# Mutating an antibody Fv against 8-oxo-dGTP diphosphatase

The surface this antibody covers has an acidic loop, a patch of aromatic and aliphatic side chains on neighbouring strands, and a largely nonpolar stretch leading into a helix. It belongs to an 8-oxo-dGTP diphosphatase from Bacillota. Nothing here has been measured at the bench: every structure and every change in binding is a model's prediction.

Target sequence: MKQVTAAIIRQDNKVLIAQRAADDECGLLWEFPGGKLEEGETPEECITREIKEELNLDVEVIDIFTTSIYRYNSQDIKFTVFNVRLIGGNLRLNVHNQVKWVDINQLKNYNFMPADIEFVEKLVRDV

Starting Fv: VH: EVQLLESGGGLVQPGGSLRLSCAASGFTLIDYTMSWVRQAPGKGLEWVSSIIGSRSYTYYADSVKGRFTISRDNSKNTLYLQMNSLRAEDTAVYYCARGQNPLFKDDPNSNVWGQGTTVTVSS VL: QAVLTQPASLSASPGASASLTCTLRSGSGIRIGLVYWYQQKPGSPPQYLLRYKSDSRKQQGSGVPSRFSGSKDASANAGILLISGLQSEDEADYYCMIIQNHVKVFGGGTKLTVL

Computed backbone of the complex, before any changes:
Amino acid sequence: MKQVTAAIIRQDNKVLIAQRAADDECGLLWEFPGGKLEEGETPEECITREIKEELNLDVEVIDIFTTSIYRYNSQDIKFTVFNVRLIGGNLRLNVHNQVKWVDINQLKNYNFMPADIEFVEKLVRDV
Amino acid sequence: EVQLLESGGGLVQPGGSLRLSCAASGFTLIDYTMSWVRQAPGKGLEWVSSIIGSRSYTYYADSVKGRFTISRDNSKNTLYLQMNSLRAEDTAVYYCARGQNPLFKDDPNSNVWGQGTTVTVSS
Amino acid sequence: QAVLTQPASLSASPGASASLTCTLRSGSGIRIGLVYWYQQKPGSPPQYLLRYKSDSRKQQGSGVPSRFSGSKDASANAGILLISGLQSEDEADYYCMIIQNHVKVFGGGTKLTVL
């Protein structure tokens, strides 16, 4: 089963969201940053690596925000979404068009990737 | 086995309407970006329209905005292109194409094309 | 606004290599990014070959032979499809495509003749 990770990076009542690159087929839609698990990697290692690679930010995993199973091409994909703490690094947009710190109550104003919509809904509901 | 099968093409007069269908099998349409791409006789490929995601975000080439509507029926796993106010320049083979997987950018099996259906707009 | 220009035709011998260019021009001077490549044989729909942005951001289509590869010429603002070890079955039309703000832009296509 393929695994994907994503991060909820909080600062005060805001979360970090990232806009997909303009040259991507789902370009300009918003997502919580993350990526595909590599061979031999734990989900915690994956999300730490992906955030560093994509944004040049250092994060520490706090706990699991949510998990879900998404069926794709007759395969199940496990999503593990982590609550993380920003502990360092200097923001650099290596893959994304832009990032924003957004109040949770304003997340509904952004066009998210389909898979991320449920994470937005849970964030809003949990306030 | 992933397949896309277009239908609904035909001969129509200028100003007329036609609805194209694309029946998908082997995957769920809602999970992918789906596009219509056309090819006029002896010419290259021209993108027409795309539909993205579960919320059905839609995009159109300037040449068809206001005249064409892309949609899908998830219960039938079928993509549609409603074409109104047809013009001679709309004459083409219309292809249904499955785009990139939104979750995995590197999936080599993402891009699939149908056989095409021919639309001829002529008086 | 963005235009992808491809040479209309190219000829090469069996066993040789063909280098197909796809040049991006726009009023805003946009640098070429991720380029998709498709093959179309007469009477058939297009088939996906590969996409290329950089050596770390590329993908080969399923079942596409490794003799097909992508690259870029940054000075020309162009994507390149390289076909090595040409075979008669490679005779086809080849299209490049990019995506800009959900808009797909195709090049005009190159007819490759293998003589």

H: and L: mark the binder's heavy and light chains, and residues without a prefix belong to the target. Numbering is sequential along each chain, with no antibody scheme applied. Each mutant is made from the running best and compared with it, beginning with the starting Fv.

## H:Y32→W and L:I99→R

Q: Which label fits the prediction for H:Y32→W with L:I99→R: beneficial, detrimental or neutral?

A: Detrimental. H:Y32, in CDR-H1, hydrogen-bonds to Y72, while L:I99, in CDR-L3, rests against D24 and E25 of the acidic loop. Arginine might seem a natural partner for those acids, but the mutant cannot be placed reliably on the target, so we have no new contacts to read. Either larger side chain could be crowding the interface. We keep the starting Fv.

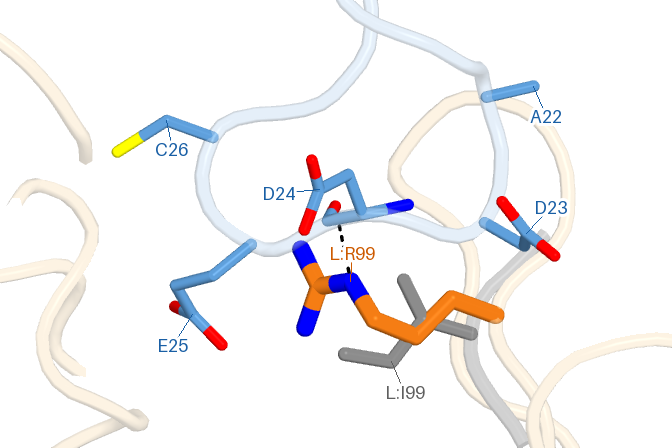
L:I99→R beside target residues A22 to C26, with the old side chain gray, the new one orange and the target's residues blue. Here and below, any dashes link polar atoms that lie close in one sampled model; a bond that most other predictions lack is treated as absent in the text.

## H:L103→I and L:I99→K

Q: Would the mutant with H:L103→I and L:I99→K be expected to bind less well than the running best?

A: Yes, less well. H:L103, in CDR-H3, starts against Y70 and F79, and again the mutant's modelled position is too uncertain to interpret. Both mutants so far put a long, positive side chain at L:99, which casts suspicion there, although neither tests it alone. Both mutations are dropped.

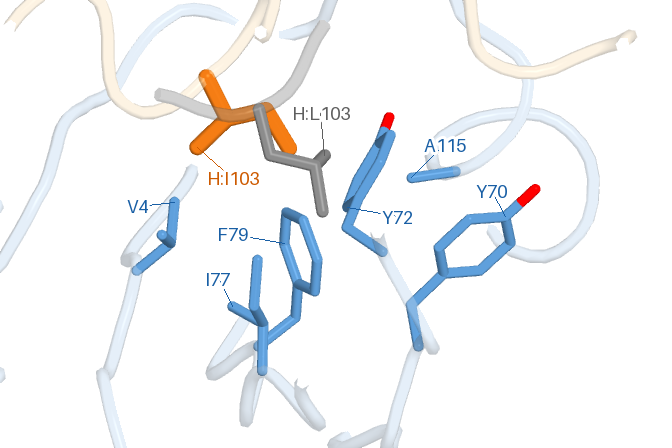
H:L103→I among V4, Y70, Y72, I77, F79 and A115.

## H:Y57→S and H:L103→W

Q: Frankly, is H:Y57→S with H:L103→W bad news for binding?

A: No, the predicted news is neutral. In CDR-H2, serine replaces the tyrosine's packing against N111 with a hydrogen bond. Tryptophan at H:103 leaves Y70, keeps F79 and spreads across Y72, I77, M113 and A115. Elsewhere, H:D106 gains a salt bridge to K2, and H:Q100 loses its hydrogen bond to D24. Gains and losses may cancel, and the starting Fv stays the running best.

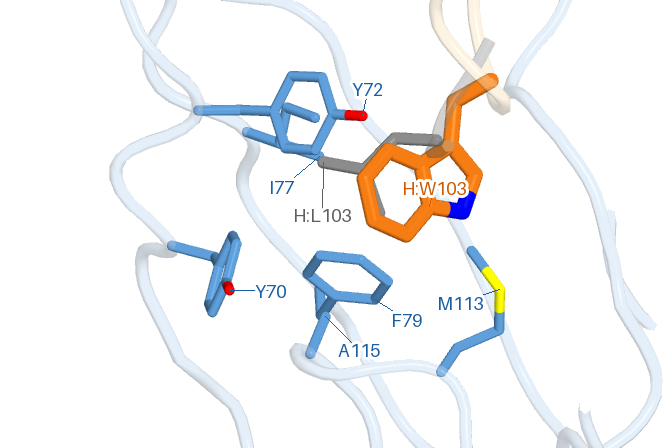
H:L103→W with Y70, Y72, I77, F79, M113 and A115.

## L:L34→N

Q: How does L:L34→N change affinity for the target?

A: It probably raises it, the model predicts. Leucine and asparagine at this CDR-L1 position both lie against D23 and hydrogen-bond to it through their backbone, so the direct contacts do not explain the gain. A polar amide may simply be a better neighbour for a carboxylate. Farther off, H:P102 meets Y72 and H:Q100 loses its bond to D24. We carry L:L34→N forward.

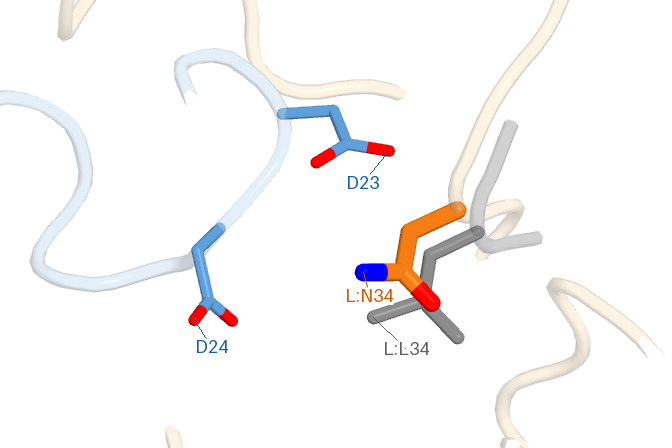
L:L34→N beside D23 and D24.

## H:P102→L

Q: Does H:P102→L make this Fv a better binder?

A: Yes, it is predicted to. The CDR-H3 proline touches C26, Y72 and M113, and its backbone hydrogen-bonds to R20. Leucine trades these for P114, in the target's helix. Around it, H:Y57 takes over L29 from H:I52, while H:D31 and H:T33 lose hydrogen bonds to Y70 and the E25 backbone, respectively. Leucine against a proline ring is a good nonpolar match, and removing the binder's own proline may also let the loop settle differently. H:P102→L joins the running best.

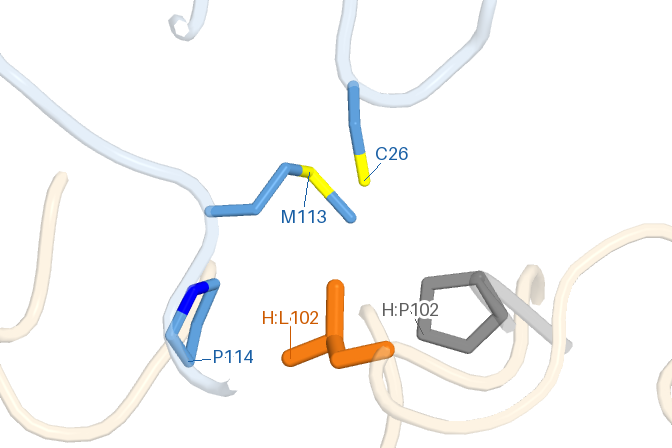
H:P102→L near C26, M113 and P114, with the old binder overlaid on the new pose.

## H:F27→M and H:K105→I

Q: The mutant with H:F27→M and H:K105→I binds about as well as the running best. True or false?

A: False; its computed binding is worse. Position H:27, in CDR-H1, only grazes N73 with either side chain. H:K105, in CDR-H3, lies against the like-charged R20 but forms a salt bridge with E31, whereas isoleucine holds no lasting contact. The lost bridge is a plausible cause, though the two mutations are not separated. A new hydrogen bond from H:N101 to Y72 does not rescue the pair, and we keep neither.

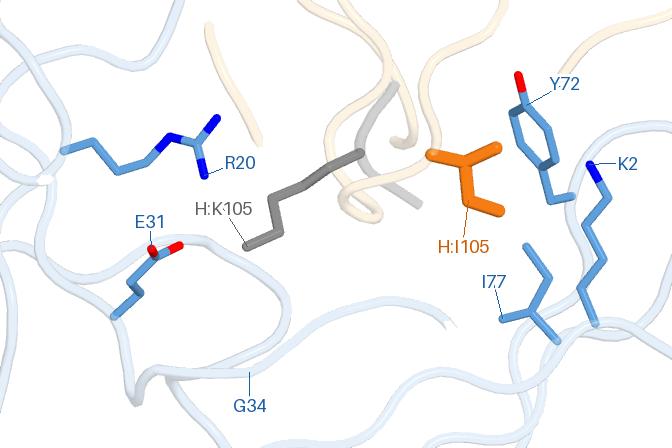
H:K105→I with K2, R20, E31, G34, Y72 and I77.

## H:N109→D

Q: Choose one label for H:N109→D: beneficial, detrimental or neutral?

A: Neutral, by prediction. Neither asparagine nor aspartate at this CDR-H3 position stays in touch with the target, so the added charge presumably has little to act on. The running best is unchanged.

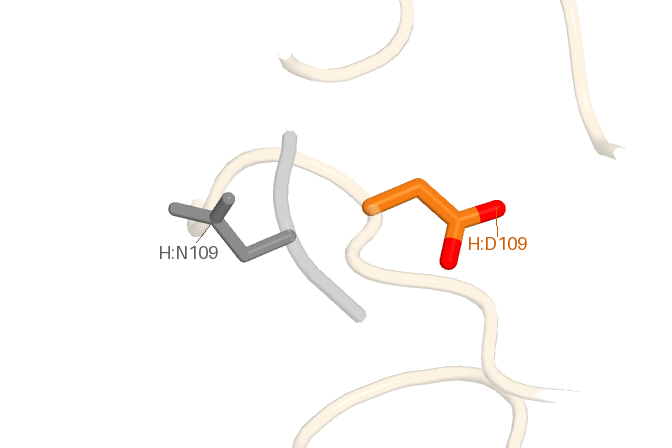
H:N109→D, with the old binder overlaid on the new pose and no target residue near enough to draw.

## H:Y57→A

Q: Would the H:Y57→A mutant bind less well than the running best?

A: Yes, it is modelled as binding less well. The tyrosine now spans L29 and N111, and alanine reaches neither. H:Q100 picks up C26, apparently too little to compensate. This single mutation suggests that the ring's packing matters. Serine was tolerated earlier, but it kept a link to N111 and came with a second mutation in a different background. H:Y57 stays.

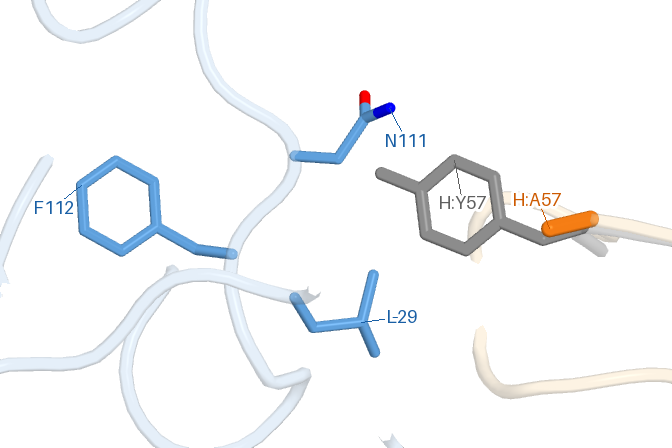
H:Y57→A beside L29, N111 and F112.

## H:F104→L and L:I99→V

Q: Plainly put, does H:F104→L with L:I99→V spell trouble for binding?

A: No, predicted binding is about the same. In CDR-H3, leucine retains the phenylalanine's contacts with K2 and I77 but gives up V4 and K36. Valine at L:99 sits against D24 and E25 just as isoleucine does. Both positions seem to tolerate a somewhat smaller nonpolar side chain, but neither mutation is adopted.

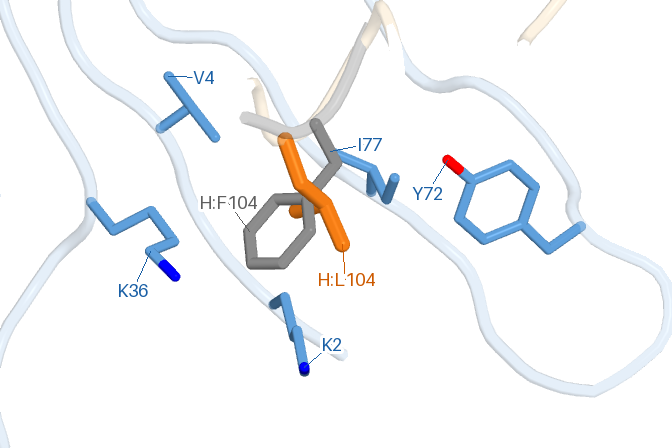
H:F104→L among K2, V4, K36, Y72 and I77.

## L:K104→Y

Q: What does L:K104→Y do to predicted affinity?

A: It probably leaves it unchanged. This CDR-L3 lysine both leans on E25 and forms a salt bridge with it, and tyrosine keeps only the packing. H:T33 also loses its packing against E25, and H:L103 against A115. The bridge may be worth little overall, as often happens when charges must shed water to pair. The running best stands.

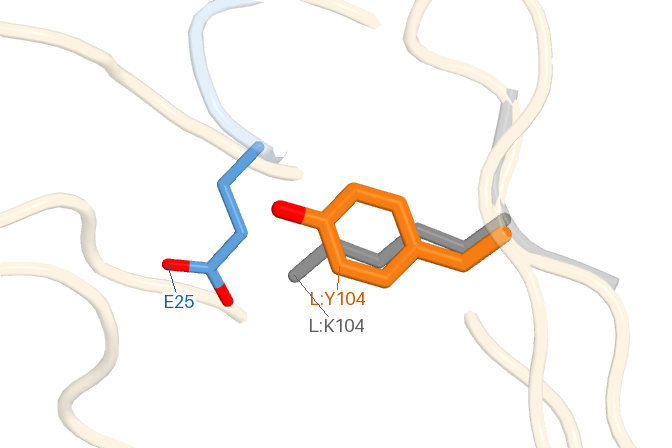
L:K104→Y beside E25.

## H:Y32→F and H:K105→V

Q: Do H:Y32→F and H:K105→V make a better binder?

A: No, a worse one is predicted. Phenylalanine at H:32 preserves the packing against Y72. Valine at H:105 loses the E31 salt bridge and merely brushes R20 and M113. H:L103 also slips off Y72 and F79, although H:D107 gains a hydrogen bond to Y72. Two mutants with a nonpolar residue at H:105 have now fallen behind, which strengthens the case for lysine without isolating it. We discard both mutations.

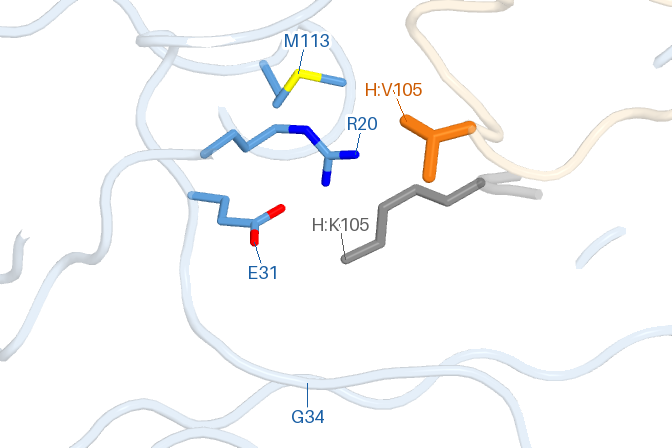
H:K105→V with R20, E31, G34 and M113.

## H:T33→Y and H:I52→F

Q: True or false: the mutant with H:T33→Y and H:I52→F and the running best bind about equally?

A: False; the mutant is expected to bind worse. H:T33, in CDR-H1, hydrogen-bonds to E25, while tyrosine only rests against it. In CDR-H2, H:I52 lightly touches E25, C26 and L29. Phenylalanine settles onto L29, and H:Y57 loses that contact. H:L103 also loses F79, while L:H102 gains contacts with C26 and the E25 backbone. The lost hydrogen bond or the bulk of two new rings could be responsible. Neither mutation goes forward.

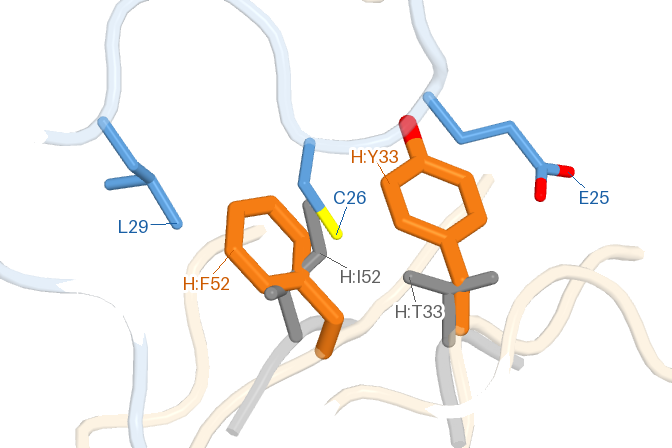
H:I52→F and H:T33→Y near E25, C26 and L29.

## H:N101→H and H:L103→I

Q: Is H:N101→H with H:L103→I beneficial, detrimental or neutral?

A: Beneficial, as computed. In CDR-H3, histidine lies against Y72, which asparagine hardly reaches. Isoleucine at H:103 gives up Y72, adds V4 and keeps Y70, F79 and A115. H:I52 now meets L29 and P114, and H:Y32 hydrogen-bonds to N73. The two new side chains may share the aromatic patch more effectively, but we cannot credit either alone.

Both enter the running best. Notice that H:L103→I fared poorly alongside L:I99→K, so the lysine now looks the likelier culprit there, although the background has changed.

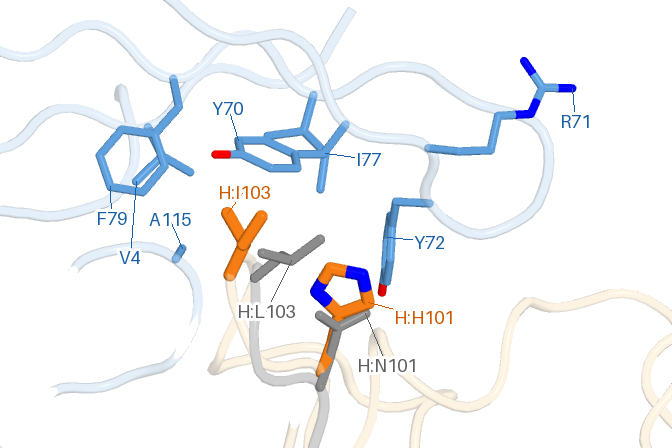
H:L103→I and H:N101→H among V4, Y70, R71, Y72, I77, F79 and A115.

## H:N109→D in the current background

Q: Would H:N109→D now leave the Fv binding less well than the running best?

A: No, it is predicted to bind about as well. The position still has no persistent contact with the target. The hydrogen bond from H:Y32 to N73 disappears, which suggests that it contributes little. We keep the asparagine.

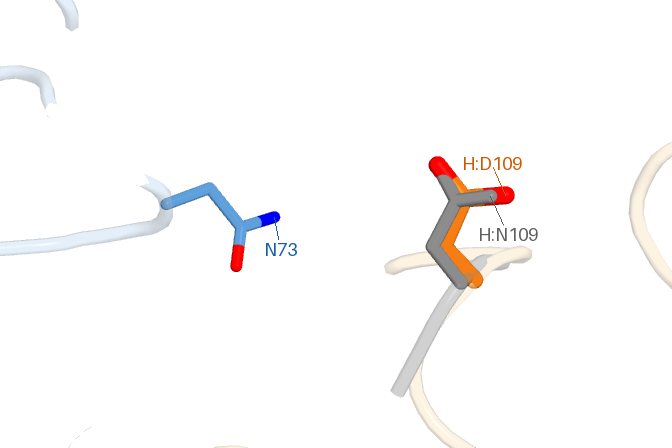
H:N109→D, with target residue N73.

## H:R55→E and L:K104→Y

Q: Honestly, is H:R55→E with L:K104→Y bad news for binding?

A: No, good news: predicted binding rises. H:R55, in CDR-H2, lies against I117 and forms a salt bridge with E121, whereas glutamate only skims I117. Tyrosine at L:104 gives up the E25 salt bridge and scarcely reaches that residue. L:I99 gains D23 and L:H102 gains L28, while H:Y32 loses its bond to N73 and H:T33 its packing against E25.

These contacts do not readily explain an improvement that costs two salt bridges. L:K104→Y alone was neutral in an earlier background, which hints at H:R55→E or the combination. Both mutations are kept.

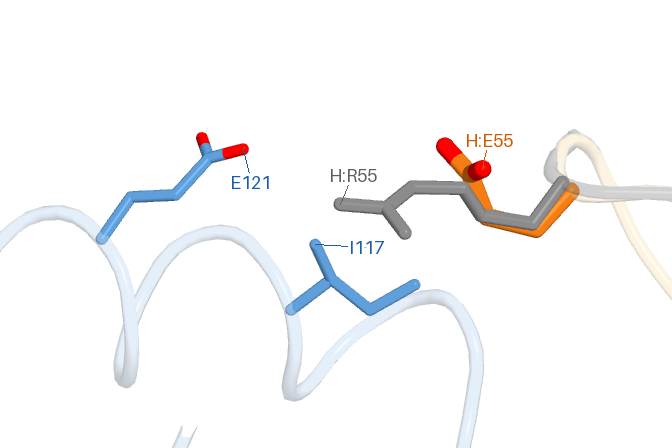
H:R55→E beside I117 and E121.

## The resulting design

The overall best carries H:R55→E, H:N101→H, H:P102→L, H:L103→I, L:L34→N and L:K104→Y. It is predicted to bind far better than the starting Fv, and its interface is modelled with confidence.

Final Fv: VH: EVQLLESGGGLVQPGGSLRLSCAASGFTLIDYTMSWVRQAPGKGLEWVSSIIGSESYTYYADSVKGRFTISRDNSKNTLYLQMNSLRAEDTAVYYCARGQHLIFKDDPNSNVWGQGTTVTVSS VL: QAVLTQPASLSASPGASASLTCTLRSGSGIRIGNVYWYQQKPGSPPQYLLRYKSDSRKQQGSGVPSRFSGSKDASANAGILLISGLQSEDEADYYCMIIQNHVYVFGGGTKLTVL

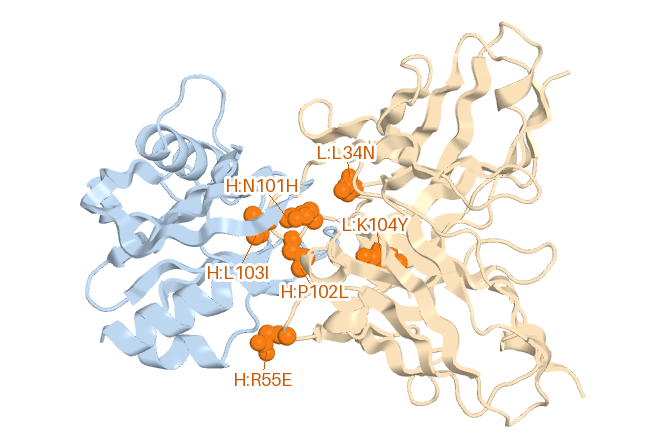
The whole final complex, with the target pale blue, the binder pale orange and the side chains that differ from the start as orange spheres.

## What does this target want from a binder?

Over the strands and helix, the predictions favor nonpolar and aromatic side chains in CDR-H3. H:H101 covers Y72, H:L102 meets P114, and H:I103 sits among Y70, I77, F79 and A115. H:F104 extends this surface to K2 and K36, though leucine appears tolerable there. In CDR-H2, they favor tyrosine at H:57, across L29, N111 and F112.

Along the acidic loop, they favor asparagine at L:34 beside D23, a small hydrogen-bonding residue at H:33 for E25, and a branched aliphatic residue at L:99. H:Q100, L:K53 and L:H102 also make polar contacts with this loop, but none is tested by mutation.

Charge has to be judged site by site. Lysine at H:105 seems worth keeping, although its bridge to E31 is not seen in the final model, while the salt bridges from H:55 and L:104 appear dispensable. The predictions argue against alanine at H:57 and, from paired mutations only, against long positive side chains at L:99, nonpolar replacements at H:105, and bulky rings at H:33 and H:52 together.